The target is a cyclic nucleotide-binding protein from Burkholderiales.

Target sequence: MNALLPGAIRFDIQTLAQAVASCKSSDALHCQFSLPNWTILGAFLQPFPLSKGQILIEQGARDCTLYFIESGTLSAHSEDENAHMHLALVGSGTVLGEGSFFTHQPRRATVHASSPCKMWCLTPIRFKDLSRHHSPIALELTLAMGSVMAKRLSIPPKRAAVT

Starting binder sequence: MSKPEEFVESVISYLEKTAKKEGISYEATRSADGDLALINIIFFDKASEKIKKKLIKKIEELNQEYVEKYKQ

Co-folded model of the target and the binder:
């Protein structure tokens, strides 16, 4: 078993902050934290690198971790209760896994890394700790995630193909 | 054409070709906005799990090619 070398993959919360600020997608995580507030949030996050092709989330799994995307591209796919397939391509500056994070229900989608990714993890337990000690930061994060979810629901579908 | 729009067109083209070959009826809708791309697929015929797995695998291949093409 090979151990990871110290410093092989470096994570700096300022880089995540910059990815969020630079995100041009309508589903950007709109957190307008000062640098000190990003530093506080970062203490509750765990760095999590992904290799190309690695599975981040499996549909039906019971974990509820929220993921922030500092860099890279991920693809998500799901099959819903009506057997409809849903596919998404998601870039940096936003979050994934928000459904199970809020609902505590099993994962509704499978998510793969399509490139090397730098992610940050937040568990519900760590979010509860953040909320107790830094309520204004937890509130702003929650509102930002609400905006992400609302934007992802409001993008109008266009009919592309029928057979 | 933007990166998400090119990805969506490639997925739809592959789906159209594969569904015709397999004789499967479907409807697809798409959305693209910035770096976000969404595709929703309804199969009117009961598609086999094999066909769904082929589609997912192709989507991952196209996404990897797309990322490589536009990483500069």
């Amino acid at each position: 078993m090979n151990a990871l070398l110290p410093g092989a993959i470096r994570f700096d919360i300022q880089t995540l902050a910059q990815a969020v600020a630079s995100c041009k997608s309508s589903d950007a995580l709109h957190c307008q934290f000062s640098l000190p507030n990003w530093t506080i949030l970062g203490a509750f996050l765990q760095p999590f690198p992904l290799s190309k092709g690695q599975i981040l989330i499996e549909q039906g799994a019971r974990d509820c971790t929220l993921y922030f995307i500092e860099s890279g591209t991920l693809s998500a796919h799901s099959e819903d209760e009506n057997a409809h397939m849903h596919l998404a391509l998601v870039g940096s500056g936003t979050v994934l896994g928000e459904g199970s994070f809020f609902t505590h229900q099993p994962r509704r989608a499978t998510v793969h890394a399509s490139s090397p990714c730098k992610m940050w993890c937040l568990t519900p337990i760590r979010f509860k700790d953040l909320s107790r000690h830094h309520s204004p930061i937890a509130l702003e994060l929650t509102l930002a995630m609400g905006s992400v979810m609302a934007k992802r629901l409001s993008i109008p579908p266009k009919r592309a193909a029928v057979t | 054409m933007s990166k998400p729009e090119e990805f969506v067109e490639s997925v739809i083209s592959y789906l159209e070709k594969t569904a015709k070959k397999e004789g499967i009826s479907y409807e697809a809708t798409r959305s693209a906005d910035g770096d976000l791309a969404l595709i929703n697929i309804i199969f009117f015929d009961k598609a086999s799990e094999k066909i769904k797995k082929k589609l997912i695998k192709k989507i991952e291949e196209l996404n990897q090619e797309y990322v490589e093409k536009y990483k500069q």

Every structure and binding outcome here comes from computational prediction, not measurement.

## Candidate 1

Is F7G/A37D/V67T expected to enhance or reduce the binder's affinity?

Result: Expected to reduce it greatly. In the parent, here the starting binder, Phe7 rests on target Leu89, Ala37 pairs with that leucine's backbone, and Val67 meets target Ser115. The candidate cannot be placed reliably. Removing a ring and adding charge near a hydrophobic residue may both hurt.

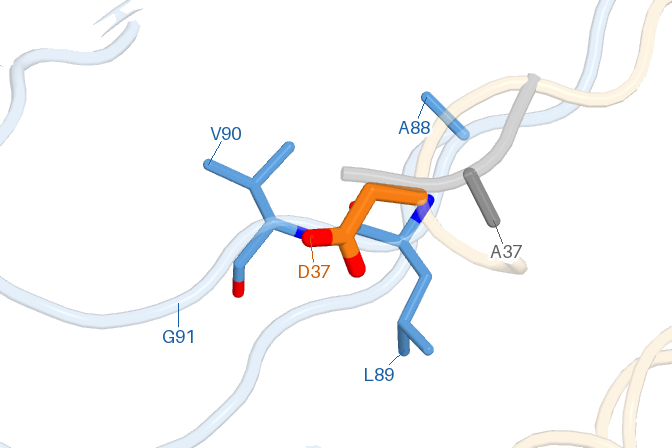
A37D overlaid on the parent's pose near target Leu89 and Val90, with the old side chain gray, the new orange and target residues blue. These views use one predicted model apiece and draw its polar contacts as dashes; the text follows the consensus of the predictions, so the two can differ.

## Candidate 2

Briefly, please: what is the expected effect of F7K/L36W/Q64W on binding?

Result: Expected to diminish binding sharply. The parent's Phe7, Leu36 and Gln64 touch target Leu89, Asp27/Ile155 and Lys52, respectively. No dependable complex emerges afterward. Lysine may suit the leucine poorly, or the tryptophans may be too bulky.

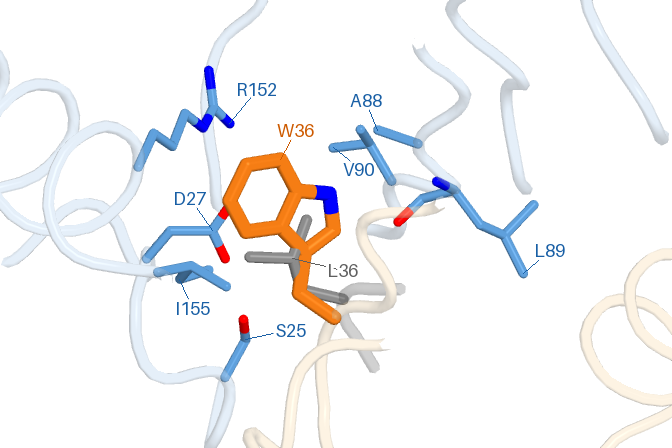
L36W beside target Asp27, Arg152 and Ile155.

## Candidate 3

Will G34Q let the binder engage the target more strongly?

Result: No, it is predicted to bind about as strongly, so the parent stays. The binder's loop glycine grazes target Ser25, and glutamine only brushes target Lys24. Two backbone hydrogen bonds disappear elsewhere without evident cost.

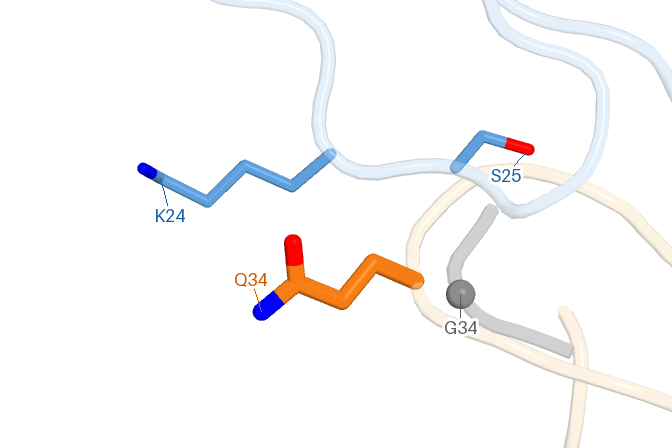
G34Q near target Lys24 and Ser25.

## Candidate 4

Is K3I/F7Y/R30Y expected to be affinity-enhancing or affinity-reducing?

Result: Expected to be greatly enhancing, and this becomes the parent. Binder Tyr30 keeps arginine's backbone bond to target Lys158 and contact with target Ala160, and now also lies against that lysine. Binder Tyr7 still covers target Leu89, while position 3 makes no lasting contact. Binder Glu5 gains a salt bridge to target Lys158. Replacing a positive charge with a ring beside this basic segment plausibly helps, though no change is tested alone.

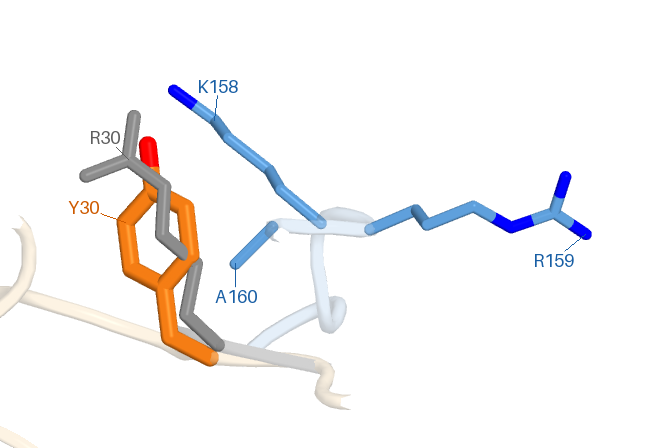
R30Y alongside target Lys158, Arg159 and Ala160.

## Candidate 5

In short, what is the expected effect of V67A on binding?

Result: Expected to enhance binding, and the change is carried forward. On the binder's second helix, valine touches target Thr73, whereas alanine meets target Lys52. The smaller, helix-favoring residue may let the helix settle more comfortably. Elsewhere, binder Tyr26 switches its backbone pairing from target Thr163 to Val162.

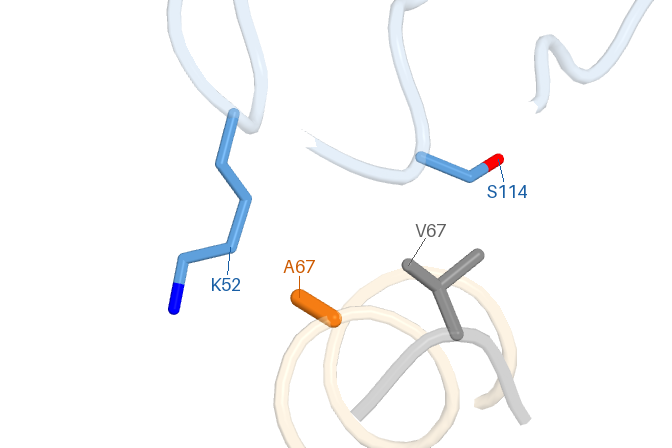
V67A near target Lys52 and Ser114, with the old binder overlaid on the new pose.

## Candidate 6

Will N40T give the binder a stronger hold on the target?

Result: No, a far weaker hold is predicted. On the binder's second strand, asparagine and threonine both touch and hydrogen-bond to target His86. Contacts shift along the first strand, but the local ones do not explain the loss.

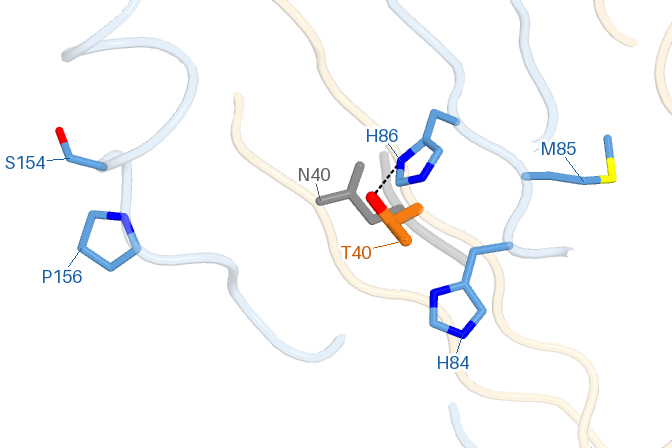
N40T beside target His84, Met85 and His86.

## Candidate 7

Is Y7F/Y30F/L36G expected to raise or lower affinity?

Result: Expected to lower it greatly. Binder Phe7 retains target Leu89, but the binder shifts, and its residue 30 loses its packing and pairs with target Arg159 instead of Lys158. Binder Gly36 gives up leucine's contacts with target Asp27 and Lys151 and its backbone bond to target Ser25. Glycine may loosen the strand, though the missing hydroxyls could also matter.

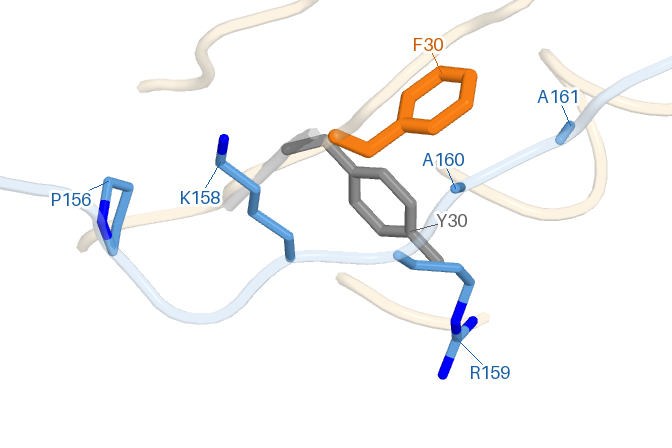
Y30F near target Lys158, Arg159 and Ala160.

## Candidate 8

A short answer, please: how is T29I expected to affect binding?

Result: Expected to diminish binding substantially. Thr29, on the binder's first strand, lies against target Ile155 and Pro156; isoleucine meets target Pro157 instead. The larger, nonpolar side chain may disturb how the strands align.

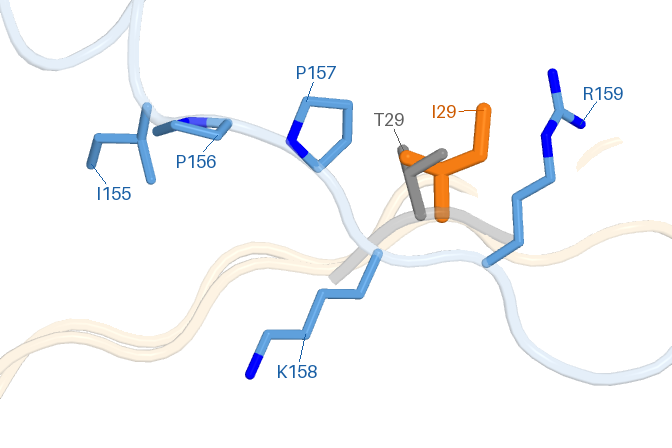
T29I beside target Ile155, Pro156 and Pro157.

## Candidate 9

Will N63Q let the binder engage more strongly?

Result: No, much less strongly, by prediction. Asn63, on the binder's second helix, hydrogen-bonds to target Ser114. Glutamine bonds to target Ser75 instead and touches target Leu89 and Ser114, while some first-strand contacts vanish. Its extra length may nudge the binder out of place despite the added local contacts.

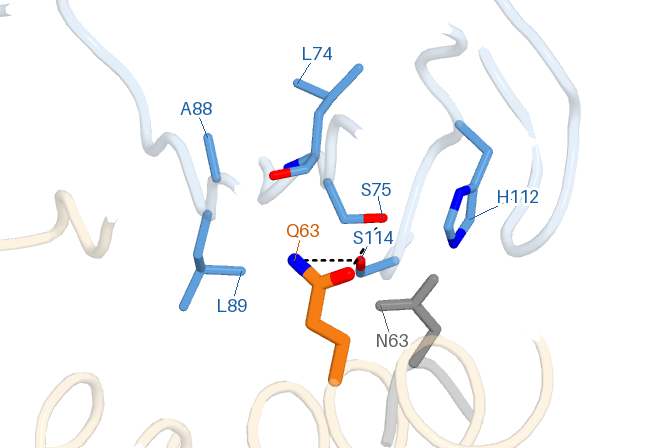
N63Q among target Ser75, Leu89 and Ser114.

## Candidate 10

Is A28K/L36M/L55M expected to be affinity-enhancing or affinity-reducing?

Result: Expected to be strongly reducing. The binder moves, and its Lys28 lacks alanine's backbone bond to target Ala160. Binder Met36 keeps only target Asp27 among leucine's partners, and binder residue 55 loses target Met85. Lysine may be unwelcome beside the target's basic end, but its share is uncertain.

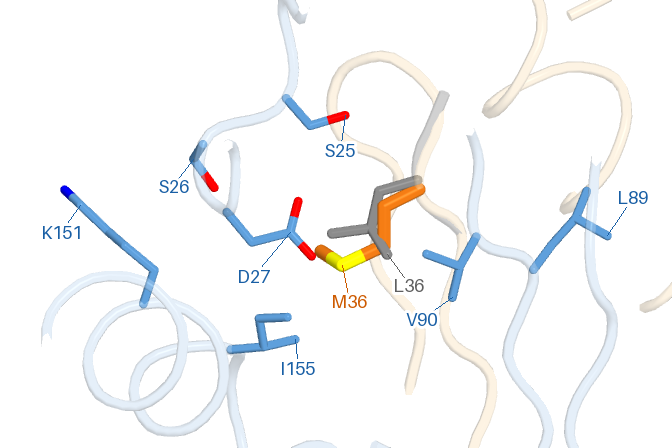
L36M near target Ser25, Asp27 and Lys151.

## Candidate 11

Briefly, what effect is S25V/Y30A/I41M expected to have on binding?

Result: Expected to diminish binding greatly. Binder Ala30 keeps backbone pairing but loses the ring's contacts with target Lys158 and Arg159. Binder Met41 adds packing against target Met85 and Leu87, and binder residue 25 stays peripheral. The missing ring is a plausible cause, as is crowding by methionine.

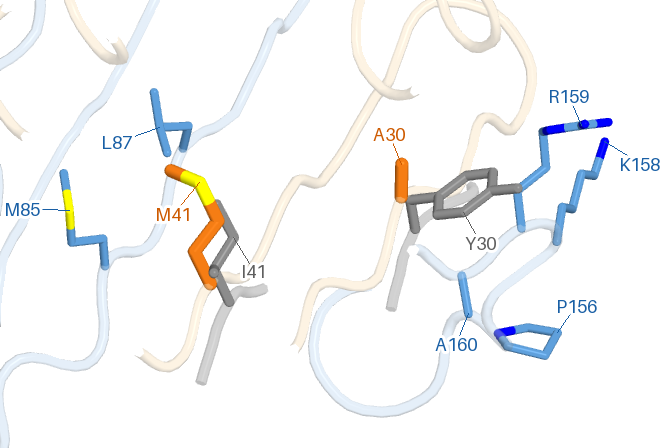
Y30A and I41M with target Met85, Leu87, Lys158 and Arg159.

## Candidate 12

Will Y26L/L36W/I39M make the binder hold the target more tightly?

Result: No, it is predicted to hold far less tightly. The parent's Tyr26 and Ile39 pair with and rest against target Val162 and Leu87, respectively, while its Leu36 meets target Asp27 and Lys151. Both binder strands change at once, and without a trustworthy pose the cause remains open.

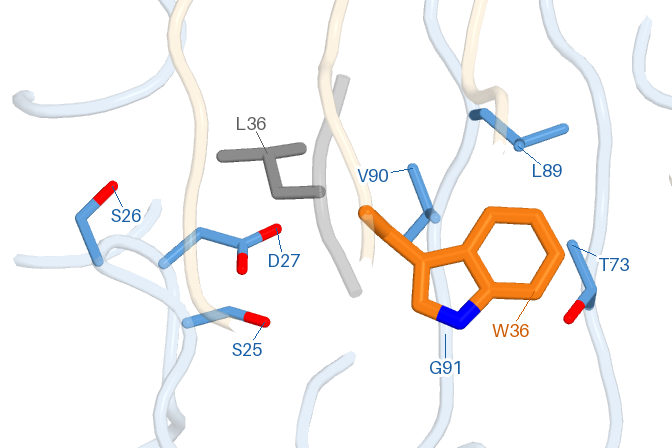
L36W overlaid on the parent's pose near target Ser25, Asp27 and Leu89.

## Candidate 13

Is L55T expected to enhance or reduce affinity?

Result: Expected to reduce it sharply. Leu55, on the binder's second helix, presses against target Met85, which threonine hardly reaches. A shorter, more polar side chain probably covers this hydrophobic spot poorly. The salt bridge from binder Glu27 to target Arg159 also disappears.

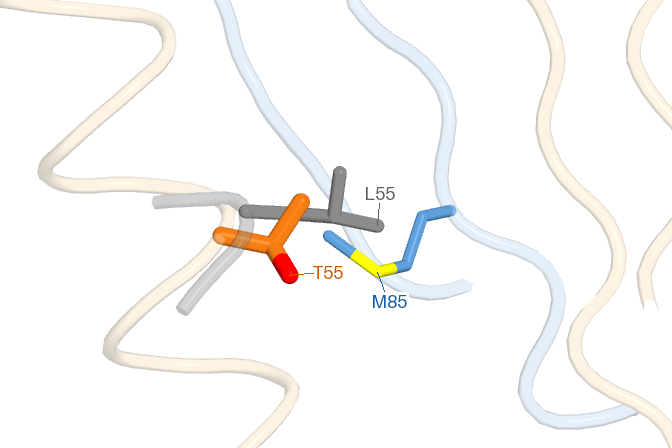
L55T beside target Met85.

## Candidate 14

What is the expected effect of E49D?

Result: Expected to diminish binding greatly. Glu49, on the binder's second helix, sits near the like-charged target Glu79; aspartate has no persistent target contact. Easing that repulsion might seem helpful, so the local contacts leave this outcome unexplained.

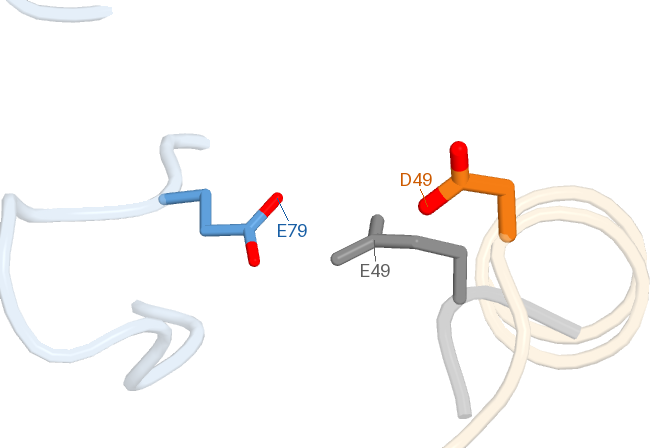
E49D near target Glu79.

## Candidate 15

Will E27Y/G34Q/I39Y let the binder engage the target more strongly?

Result: No, far weaker engagement is predicted. The candidate has no reliable placement. Tyrosine cannot reproduce binder Glu27's salt bridge to target Arg159, and a ring replacing binder Ile39 may crowd target Leu87. G34Q alone is neutral in an earlier parent, which casts suspicion on the other two.

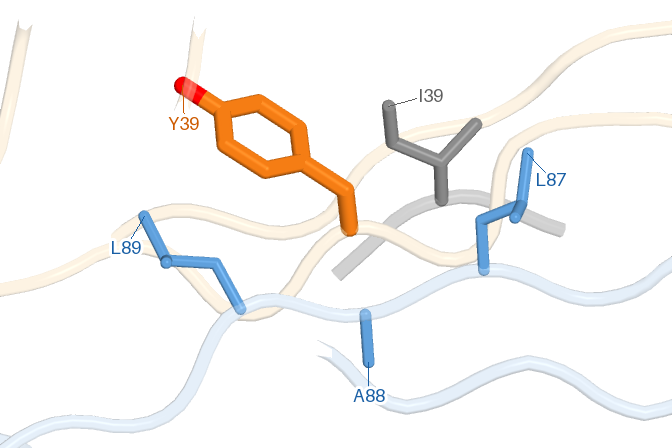
I39Y beside target Leu87, Ala88 and Leu89.

## Candidate 16

Is Y30E/D35G/L55I expected to raise or lower affinity?

Result: Expected to lower it substantially. Binder Glu30 keeps the backbone bond to target Lys158 but loses tyrosine's packing and forms no salt bridge. Binder Gly35 loses aspartate's backbone bonds to target Ser25 and Gly91, and binder residue 55 leaves target Met85. Any of these losses could contribute.

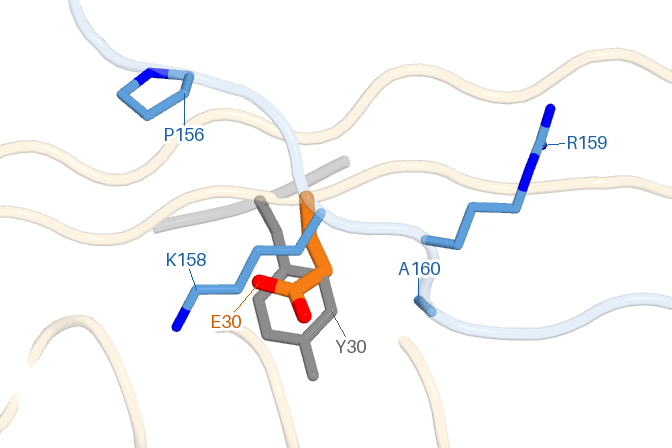
Y30E near target Lys158, Arg159 and Ala160.

## Candidate 17

Briefly, please: what is the expected effect of S31A/I59A/Q64R on binding?

Result: Expected to enhance binding, and all three changes enter the parent. Binder Ser31 only skims target Pro156 and Pro157, whereas alanine settles against target Ile155. Binder Ala59 retains isoleucine's contact with target Leu87. Binder Arg64 lies against target Lys52 and Ser114, where glutamine merely grazes the lysine. Small side chains may allow closer seating while arginine adds reach, but their contributions cannot be separated. Binder Tyr26 returns from target Val162 to Thr163, so losing the former pairing need not be harmful.

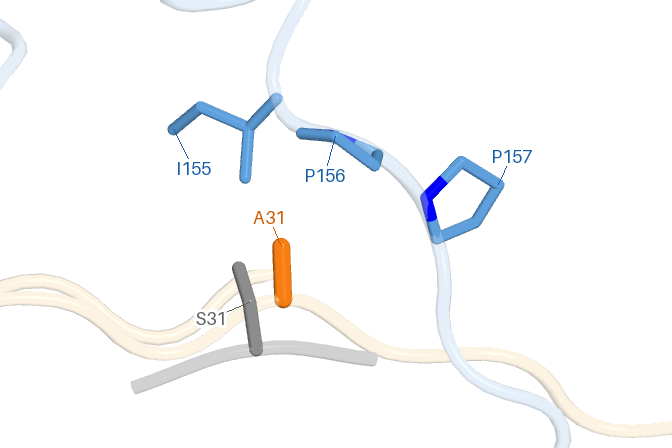
S31A beside target Ile155, Pro156 and Pro157.

## Candidate 18

Will I12K/I24V/R64P let the binder engage more strongly?

Result: No, it is predicted to engage far less strongly. The binder shifts: its residue 12 loses target Ala160, residue 24 its faint touch on target Thr163, and residue 64 both target Lys52 and Ser114. Proline may distort the second helix, and lysine puts charge at a nonpolar contact.

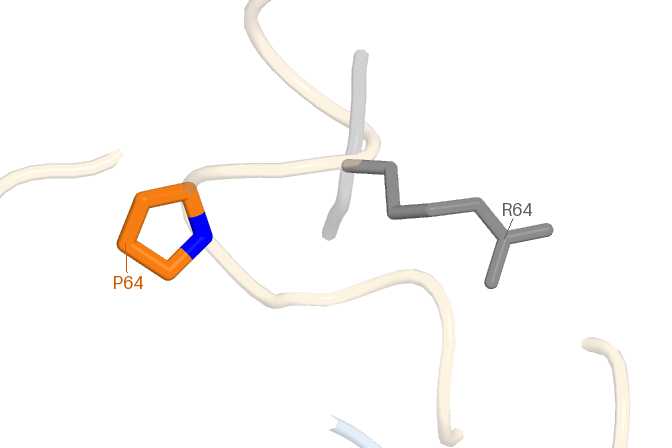
R64P, with the old binder overlaid on the new pose.

## The overall best

Candidate 17 is the best design. It carries K3I/F7Y/R30Y/S31A/I59A/Q64R/V67A and is predicted to bind far better than the starting binder, with a confidently modelled interface.

Final sequence: MSIPEEYVESVISYLEKTAKKEGISYEATYAADGDLALINIIFFDKASEKIKKKLIKKAEELNREYAEKYKQ

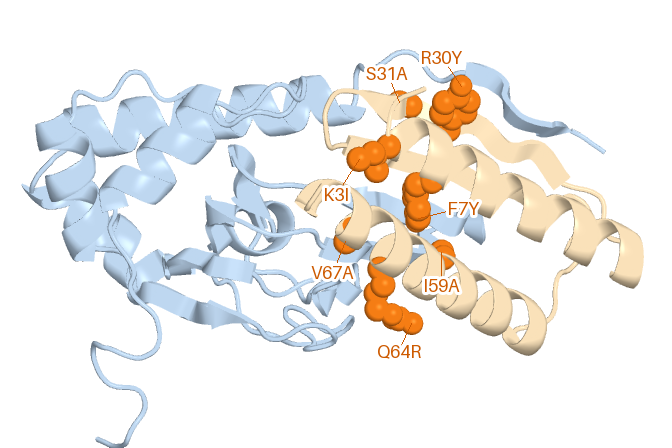
The final complex, with the target pale blue, the binder pale orange and side chains that differ from the start as orange spheres.

## What does this target want from a binder?

The predictions favor two binder strands paired with the target's backbone: residues 26, 28 and 30 along target Lys158 to Thr163, and residues 37, 39 and 41 along target Leu89, Leu87 and Met85. On these strands, the preferred designs have tyrosines at 26 and 30, an acidic Glu27 facing target Arg159, alanines at 28, 31 and 37, and aliphatic Leu36 and Ile39, though this evidence comes from combined changes. Single changes support keeping binder Thr29 and Asn40.

On the binder's helices, the predictions favor an aromatic residue at 7 against target Leu89, hydrophobic Ile12 against target Ala160, Leu55 against target Met85, the short amide of Asn63 by target Ser114, and a small alanine at 67. Binder Ala59 and Arg64 are favored as a set with Ala31.

The predictions discourage combinations that put tryptophan or glycine at binder position 36, charge at 7, 12, 28 or 37, or proline in the second helix. Even conservative changes call for caution: E49D and N63Q each alter length by one carbon, and each sharply weakens predicted binding.